A phenylalanine sits exposed in a loop on this target, a greasy aromatic patch among charged neighbors. Acidic residues lie close to it, and a pair of lysines sits nearby. Any binder that settles here has to cover the aromatic ring and answer charges of both signs.

The target is the N-terminal domain of a Crinkler effector protein from the fungus Rhizophagus irregularis. The binder is an antibody Fv, a heavy-chain and a light-chain variable domain. Everything said here about structure and binding is computed; none of it has been measured.

Target sequence: MLGCFVVGKDKVFIIETDRIKTISQLRNSIKVYKKNVFKTFDANQITLWKVDIPVMKKLKINTDTNIAQNFGAVKLKEDFDTIEEYFGTNPTAKHIHVIVYLLLPDTTVSKSK

Starting design, heavy chain then light chain: VH: EVQLVESGGGLIQPGGSLRLSCVVSGFDNMLSAFSWIRQAPGKGLEWVSVIKGGDFTLYADSVKGRFTISRDSSQNTLYLQMNSLRAEDTAVYYCARLSKIKPAWGQGTLVTVSS VL: DIQMTQSPSPLSASVGDRVTITCQASQDIEYELNWYQQKPGKAPKLLIHDAFHLQAGVPSRFSGSGSGTDFTFTISSLQPEDIATYYCQQSKSSSSTFGGGTKVEIK

The predicted pose of the binder on its target:
């Protein structure tokens, strides 16, 4: 399971990963779980970043935070890569593993095509 | 650990054809992105092609229409079919996974295109 | 395609010197620039991904910075084993183009 945090929100939520394999499936699961936040966006407009930080650090993450520099975040760009490749089989408990950003509609160039 | 092993390089005349192979081991996600990168003698690295997903492929302009990247997932093997070869295609060809998490490069296979 | 312009090329420095290599992208690539080291007869080795993230096992004397179109790679104190050619590479697009390379030599 993975701890997830949407930038600009206040709660960490959990995505169970036992039924999903790929980054694309993870993105879709996050969209479904947070449907009210993402209602107007396609799944490919949701940007995911791998991190490994304690949940208490969420107070340091806002829309202006450079998470790549401050927390060593890595953008999850490759839709066909596996969750296990990035997170292994036993992600650290009580950590945020995924930070979620929204992209602006229709002006963002997708790397997957 | 991910390992990539290229083969199929050699000496070929201009206008000839050659197929390179890249065997992937230690990694079973063959839908991941894999690239061919080449390096002419004494020159820099040049991206050639990428394959990912079911059928997404992309080519450098210098090889477009002449080279075809493909994959046989059942054999954990990538291919680069090179047709209408030119002298400027002379290079060491690397198979690479340009991943941030598990990057991997082969040791390369030399292709020499010479009359 | 996104063109990557790298400088200087070549570069000579003494052991212990601070070495700086720059890379400029023809369009905004955010932070999606990677740095490779290649020693003669070897495949390239990824040192830094996404402008400033060191790969595991890479010595801390290597660092990177920048975003957008202008990026910098630094060796804080050049060691003899750092003699190599260094390449930047953009991963913003699927056509993962490389810079022309900077050969670092000991003078």
């Amino acid at each position: 399971m993975l701890g997830c945090f949407v930038v600009g929100k206040d709660k960490v939520f959990i995505i169970e990963t036992d039924r999903i394999k790929t980054i694309s499936q993870l993105r879709n699961s996050i969209k479904v779980y947070k449907k009210n936040v993402f209602k107007t966006f396609d799944a490919n407009q949701i940007t995911l970043w791998k991190v490994d930080i304690p949940v208490m650090k969420k107070l340091k993450i806002n829309t202006d935070t450079n998470i790549a520099q401050n927390f060593g975040a890595v953008k999850l760009k490759e839709d066909f890569d596996t969750i296990e490749e990035y997170f292994g089989t036993n992600p650290t408990a009580k950590h945020i593993h995924v930070i979620v950003y929204l992209l602006l509609p229709d002006t963002t160039v997708s790397k997957s095509k | 650990e991910v390992q990539l092993v290229e083969s199929g390089g050699g000496l070929i005349q201009p206008g000839g054809s050659l197929r390179l192979s890249c065997v992937v081991s230690g990694f079973d996600n063959m839908l991941s992105a894999f690239s061919w990168i080449r390096q002419a003698p004494g020159k820099g690295l040049e991206w050639v092609s990428v394959i990912k997903g079911g059928d997404f492929t992309l080519y450098a302009d210098s090889v477009k229409g002449r080279f075809t990247i493909s994959r046989d997932s059942s054999q954990n093997t990538l291919y680069l079919q090179m047709n209408s070869l030119r002298a400027e295609d002379t290079a060491v060809y690397y198979c690479a996974r340009l991943s941030k998490i598990k990057p991997a490069w082969g040791q390369g296979t030399l292709v020499t295109v010479s009359s | 395609d996104i063109q990557m312009t790298q400088s200087p090329s070549p570069l000579s420095a003494s052991v212990g010197d601070r070495v700086t290599i720059t890379c400029q992208a023809s369009q905004d690539i955010e932070y999606e620039l990677n740095w490779y080291q290649q020693k003669p007869g070897k495949a390239p080795k990824l040192l830094i991904h996404d402008a400033f993230h060191l790969q595991a096992g890479v010595p801390s004397r290597f660092s990177g910075s920048g975003s957008g179109t202008d990026f910098t790679f630094t060796i804080s104190s050049l060691q003899p084993e750092d003699i190599a050619t260094y390449y930047c590479q953009q991963s913003k697009s699927s056509s993962s183009t490389f810079g022309g390379g900077t050969k670092v030599e000991i003078k």

Residue numbers simply count along each chain as shown, not by an antibody numbering scheme. The exposed phenylalanine is F80. Around it lie the target's acids E78, D81 and E85 and its lysines K75 and K77. In the starting model, heavy-chain L31 packs on F80, heavy-chain R97 forms salt bridges with D81 and E85, and light-chain E30 and E32 pair with K75 and K77. Each variant below is compared with the template, the leading design at that point.

## Heavy-chain 54, light-chain 55 and 92

With G to Y at position 54 in heavy-chain CDR-H2, plus Q to K at position 55 and K to Y at position 92 in the light chain, predicted binding comes out stronger than for the template. Heavy-chain G54 only grazes F80, while Y54 packs against it. Light-chain Y92 gains a backbone hydrogen bond to K77, and position 55 touches nothing steadily before or after. An aromatic side chain probably suits F80, but the three changes are not separated. All three carry forward.

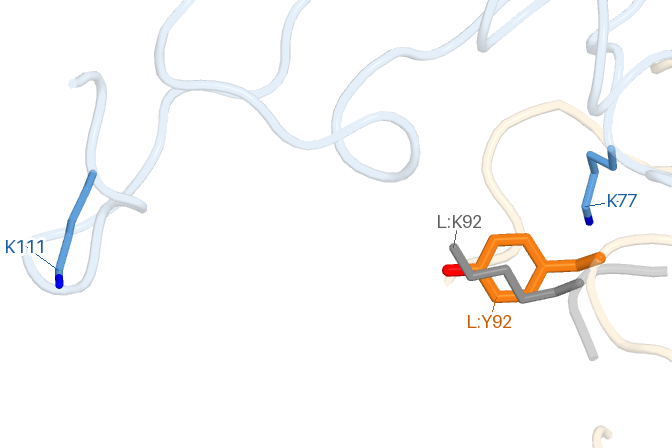
Light-chain K to Y at position 92, with the old side chain in gray, the new one in orange and target residues K77 and K111 in blue. Only one of the repeated predictions is pictured each time, with dashes for its possible hydrogen bonds; a bond that most other predictions lack is treated as absent in the text.

## Light-chain 53

In the presence of H to K at position 53 in light-chain CDR-L2, predicted binding to the target appears diminished. H53 packs on G72; K53 keeps that contact and adds a hydrogen bond to the backbone of A73. On contacts alone this looks like a gain, so they don't explain the result. The template keeps H53.

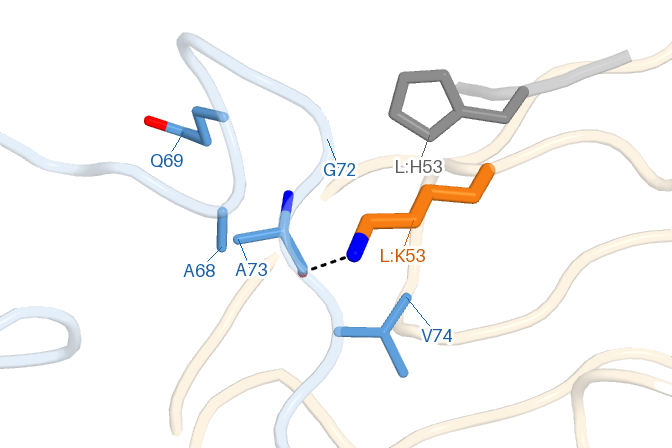
Light-chain H to K at position 53, with target residues A68, Q69, G72, A73 and V74.

## Light-chain 32 and 53

Relative to the template, E to Q at position 32 and H to G at position 53, both in the light chain, make the predicted interaction with the target weaker. E32 in CDR-L1 forms a salt bridge with K77; Q32 packs on K75 instead. G53 has no steady contact, where H53 packs on G72. Glutamine carries no charge to pair with a lysine, which may be part of the cost, though the two changes came together. The template is unchanged.

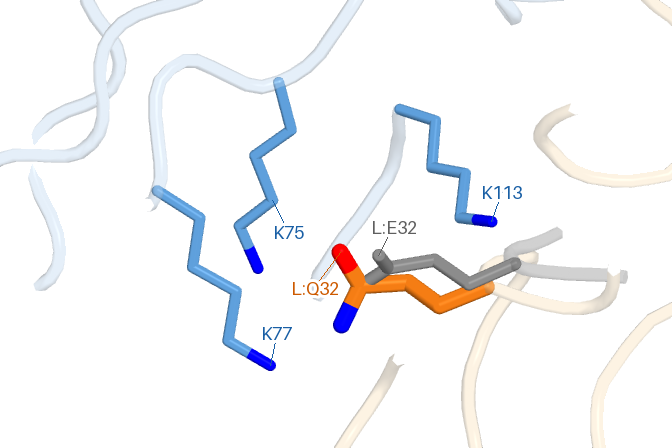
Light-chain E to Q at position 32, with target residues K75, K77 and K113.

## Light-chain 96

Now, when it comes to S to K at position 96 in light-chain CDR-L3, predicted binding to the target gets better. S96 has no steady contact with the target, while K96 comes just within reach of E78. Light-chain Y31 also picks up packing on Q69. The likely reason is simple attraction between a positive lysine and a negative glutamate. This was the only change, so the predicted gain belongs to it, and K96 joins the template.

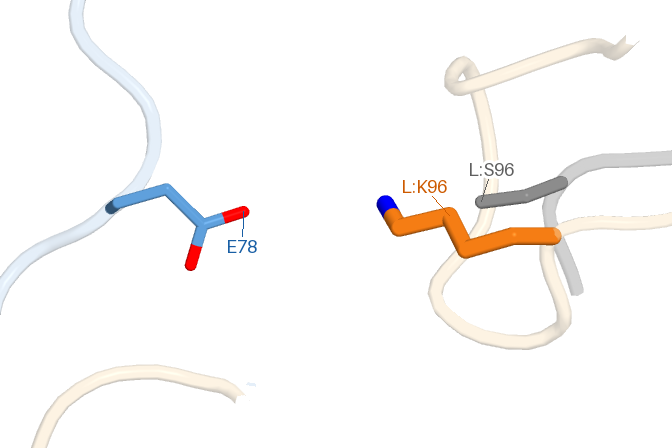
Light-chain S to K at position 96, with target residue E78.

## Light-chain 30

Binding to the target after E to Y at position 30 in light-chain CDR-L1: reduced, tentatively, by the model's estimate. E30 forms a salt bridge with K75, and Y30 has no steady contact. Light-chain H53 gains a hydrogen bond to the backbone of A68, but heavy-chain I101 loses its packing on E85 and light-chain Y31 its packing on Q69. Losing the negative charge opposite K75 is a plausible cause. E30 stays.

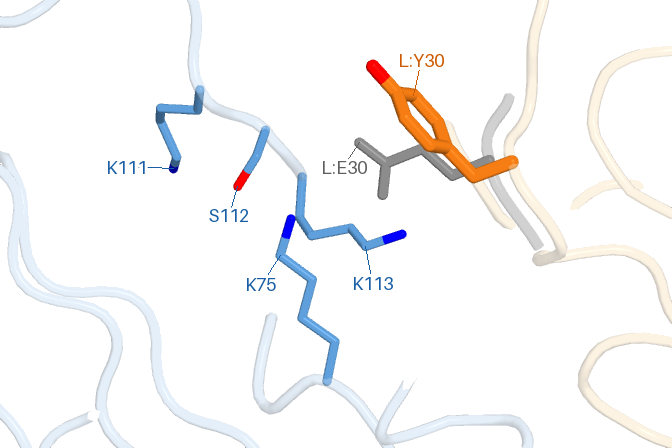
Light-chain E to Y at position 30, with target residues K75, K111, S112 and K113.

## Heavy-chain 54 and 97, light-chain 91

The binder bearing Y to V at position 54 and R to E at position 97 in the heavy chain, plus S to Q at position 91 in the light chain, is predicted to stick to the target far worse than the template. V54 loses the packing on F80. In CDR-H3, R97 has salt bridges with D81 and E85, whereas E97 sits near those same two acids. Light-chain position 91 merely brushes K77 either way. Repulsion between like charges probably hurts here, but the changes are not separated. None is kept.

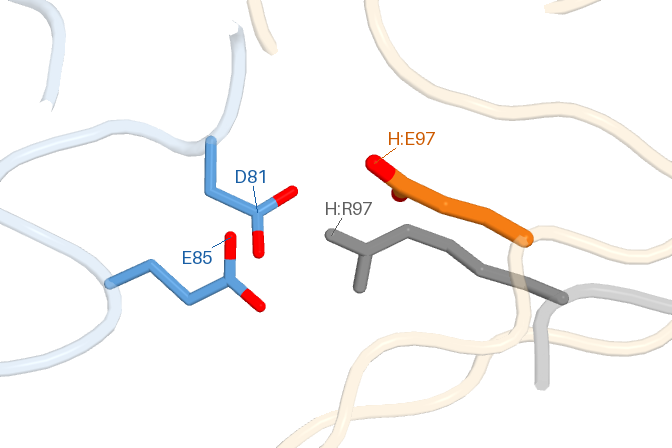
Heavy-chain R to E at position 97, with target residues D81 and E85.

## Heavy-chain 31, 97 and 99

With L to V at position 31, R to N at position 97 and S to G at position 99, all in the heavy chain, predicted binding comes out far weaker than for the template. V31 still packs on F80, as L31 does. N97 has no steady contact in place of the salt bridges to D81 and E85, and G99 loses a faint touch on E85. Light-chain K96 gains a salt bridge with E78, yet light-chain F52 loses its packing on A68 and Q69. The missing positive charge at 97 is a likely contributor, not a proven one. The template stands.

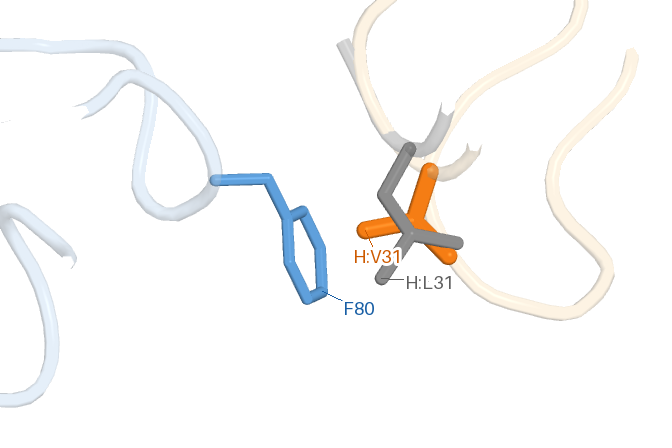
Heavy-chain L to V at position 31, with target residue F80.

## Light-chain 51

In the presence of A to T at position 51 in light-chain CDR-L2, predicted binding to the target appears essentially unaffected. Neither A51 nor T51 has a steady contact with the target, which fits the result. Light-chain Y31 loses its packing on Q69, with no visible penalty. The template keeps A51.

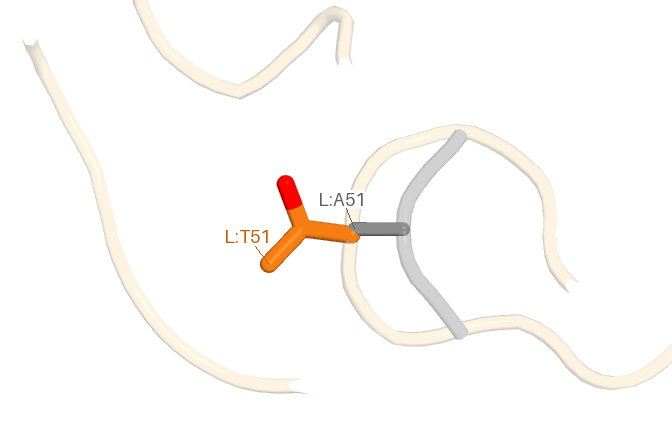
Light-chain A to T at position 51, with no target residue close enough to be drawn.

## Heavy-chain 27 and 53, light-chain 32

Relative to the template, F to H at position 27 and G to V at position 53 in the heavy chain, together with E to D at position 32 in the light chain, make the predicted interaction with the target much weaker. In the template, F27 grazes E85, G53 grazes F80, and E32 holds its salt bridge with K77. The model finds no trustworthy placement for this variant, so its new contacts can't be read and no single change can be blamed. None is adopted.

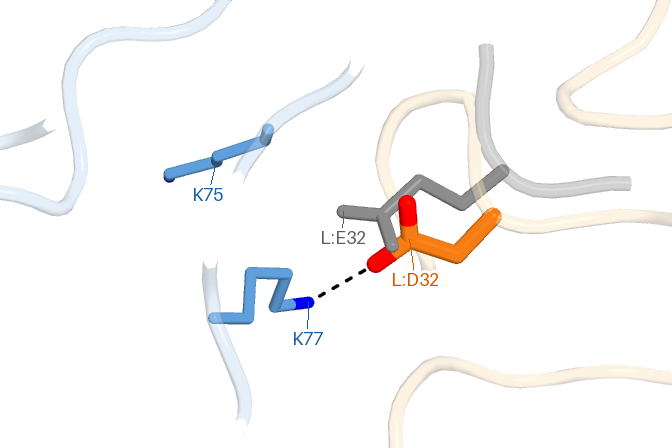
Light-chain E to D at position 32, with target residues K75 and K77.

## Heavy-chain 100, light-chain 52

Now, when it comes to K to S at position 100 in the heavy chain and F to Y at position 52 in the light chain, predicted binding to the target gets worse. Position 100 lightly touches V74 before and after. Y52 keeps F52's packing on A68 and Q69 and adds a hydrogen bond to N66. Elsewhere, light-chain K96 ends up near K77, and heavy-chain K102 loses its packing on E85. That lysine pair may repel, but which change matters is unclear. The template stays as it was.

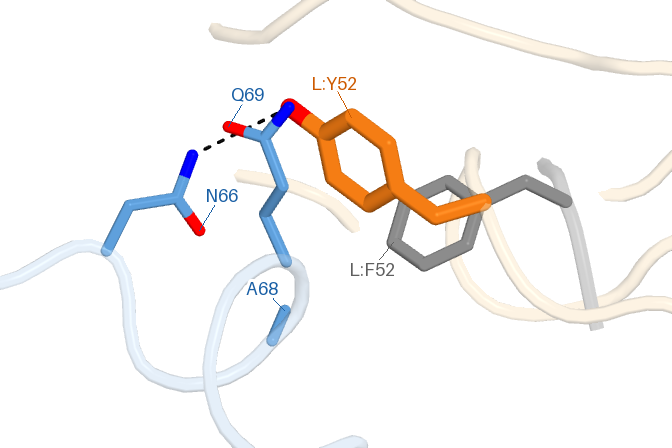
Light-chain F to Y at position 52, with target residues N66, A68 and Q69.

## Heavy-chain 31, light-chain 96

Binding to the target after L to K at position 31 in the heavy chain and K to P at position 96 in the light chain: strongly reduced, tentatively, as modelled. K31 still packs on F80, like L31. P96 loses the light contact with E78, and heavy-chain I101 no longer packs on E85. Proline has no charge to offer E78, which may account for some of the loss. Both changes are dropped.

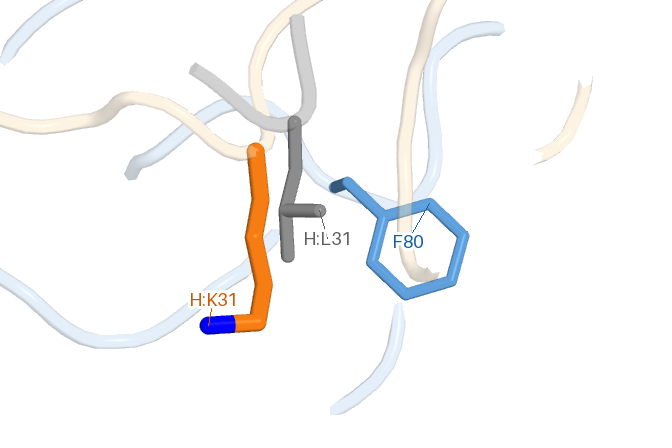
Heavy-chain L to K at position 31, with target residue F80.

## Light-chain 50

The binder bearing D to Y at position 50 in light-chain CDR-L2 is predicted to stick to the target worse than the template. D50 barely reaches V74, while Y50 packs on W49 and A68. At the same time, light-chain Y31 loses its packing on A68 and Q69. The bulky newcomer may simply be taking Y31's place on A68. D50 remains.

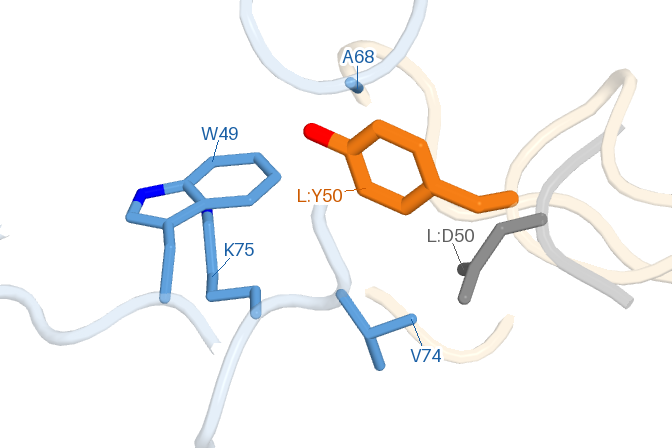
Light-chain D to Y at position 50, with target residues W49, A68, V74 and K75.

## Light-chain 32 and 52

With E to D at position 32 and F to T at position 52, both in the light chain, predicted binding comes out weaker than for the template. D32 forms salt bridges with both K75 and K77, where E32 pairs with K77 alone. T52 only skims A68 and Q69, which F52 packs against. The smaller threonine probably covers less surface, though the changes came as a pair. The template keeps E32 and F52.

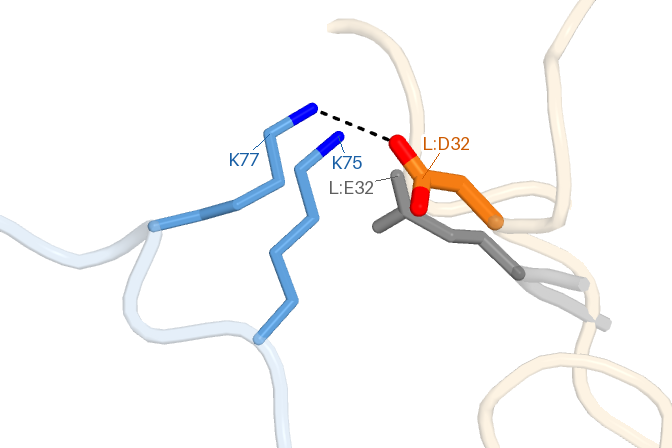
Light-chain E to D at position 32, with target residues K75 and K77.

## Heavy-chain 101, light-chain 94

In the presence of I to F at position 101 in heavy-chain CDR-H3 and S to D at position 94 in light-chain CDR-L3, predicted binding to the target appears enhanced. I101 packs on E85 and Y86; F101 packs on K50 and Y86. Heavy-chain S99 gains a hydrogen bond to E85, and light-chain H53 one to the backbone of G72. D94 lies close to E78, a pairing of like charges that looks unhelpful. The aromatic ring beside Y86 is the likelier source of the gain, but the two are not separated. Both enter the template.

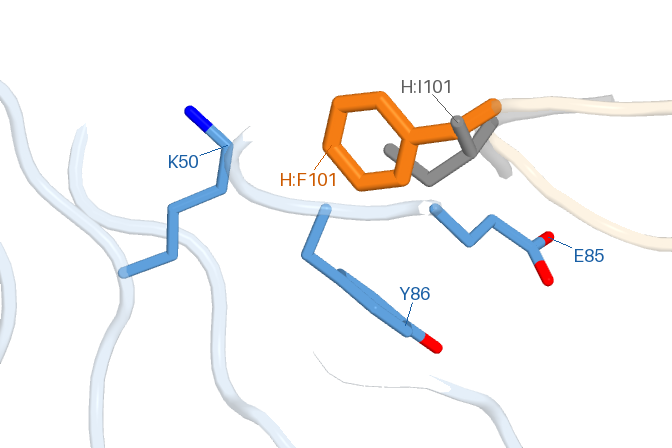
Heavy-chain I to F at position 101, with target residues K50, E85 and Y86.

## Light-chain 31 and 94

Relative to the template, Y to E at position 31 and D to Y at position 94, both in the light chain, make the predicted interaction with the target weaker. Y31 packs on A68 and hydrogen-bonds to N66; E31 keeps only the packing. Y94 just touches K77 and E78, replacing an aspartate near E78. The lost hydrogen bond may matter, but the pair can't be untangled. Y31 and D94 stay.

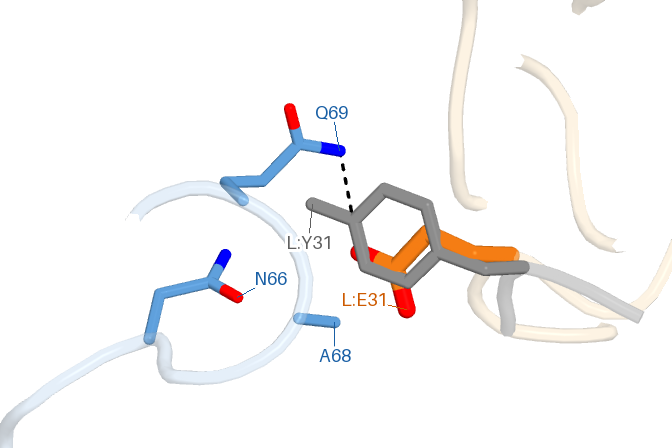
Light-chain Y to E at position 31, with target residues N66, A68 and Q69.

## Heavy-chain 53, light-chain 31

Now, when it comes to G to A at position 53 in the heavy chain and Y to H at position 31 in the light chain, predicted binding to the target gets worse. A53 packs on F80, which G53 only grazes. H31 still packs on A68 but swaps the hydrogen bond to N66 for one to Q69. Light-chain K96 also loses its salt bridge with E78, a plausible cost whose origin is unclear. The template is kept.

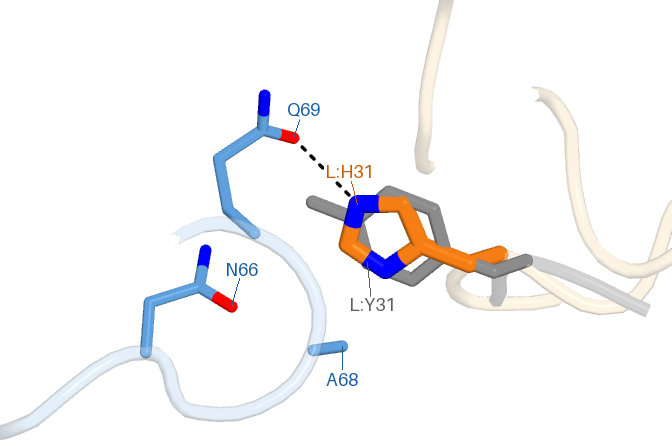
Light-chain Y to H at position 31, with target residues N66, A68 and Q69.

## The final design

The overall best is the template after the paired change at heavy-chain 101 and light-chain 94. It carries heavy-chain Y54 and F101 and light-chain K55, Y92, D94 and K96, and is predicted to bind far better than the starting design.

Final design, heavy chain then light chain: VH: EVQLVESGGGLIQPGGSLRLSCVVSGFDNMLSAFSWIRQAPGKGLEWVSVIKGYDFTLYADSVKGRFTISRDSSQNTLYLQMNSLRAEDTAVYYCARLSKFKPAWGQGTLVTVSS VL: DIQMTQSPSPLSASVGDRVTITCQASQDIEYELNWYQQKPGKAPKLLIHDAFHLKAGVPSRFSGSGSGTDFTFTISSLQPEDIATYYCQQSYSDSKTFGGGTKVEIK

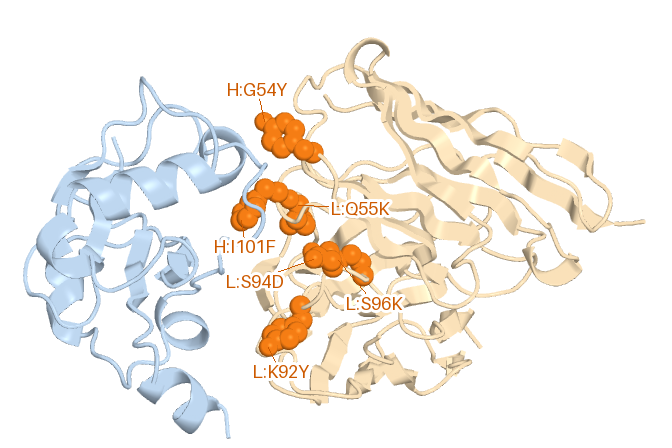
The whole final complex, with the target in pale blue, the binder in pale orange and the side chains that differ from the start as orange spheres.

## What this target wants from a binder

The predictions favor matching each charge on the target with its opposite. Light-chain 96 is the clearest case: lysine near E78 is predicted to help on its own. Light-chain 30 wants an acid facing K75, since tyrosine alone there weakens the predicted binding. Heavy-chain R97, facing D81 and E85, looks important, as both variants that lose it fall far behind in the predictions, though always alongside other changes. Light-chain E32 is also best left alone: glutamine and aspartate both appear only in losing combinations.

Around F80 and Y86, the predictions lean toward aromatic and greasy side chains: tyrosine at heavy-chain 54, leucine at 31, phenylalanine at 101. The support is indirect, because each was tested only in company.

On the light chain, Y31 and F52 have no successful replacement yet, again only in combinations. H53 and D50 are firmer, because lysine at 53 and tyrosine at 50 each lose alone, even while making new contacts. Position 51 appears tolerant, and the value of D94, close to E78, remains open.

What to avoid, then, is placing acids opposite D81 and E85, removing charges that already have partners, and assuming that an extra contact means stronger predicted binding.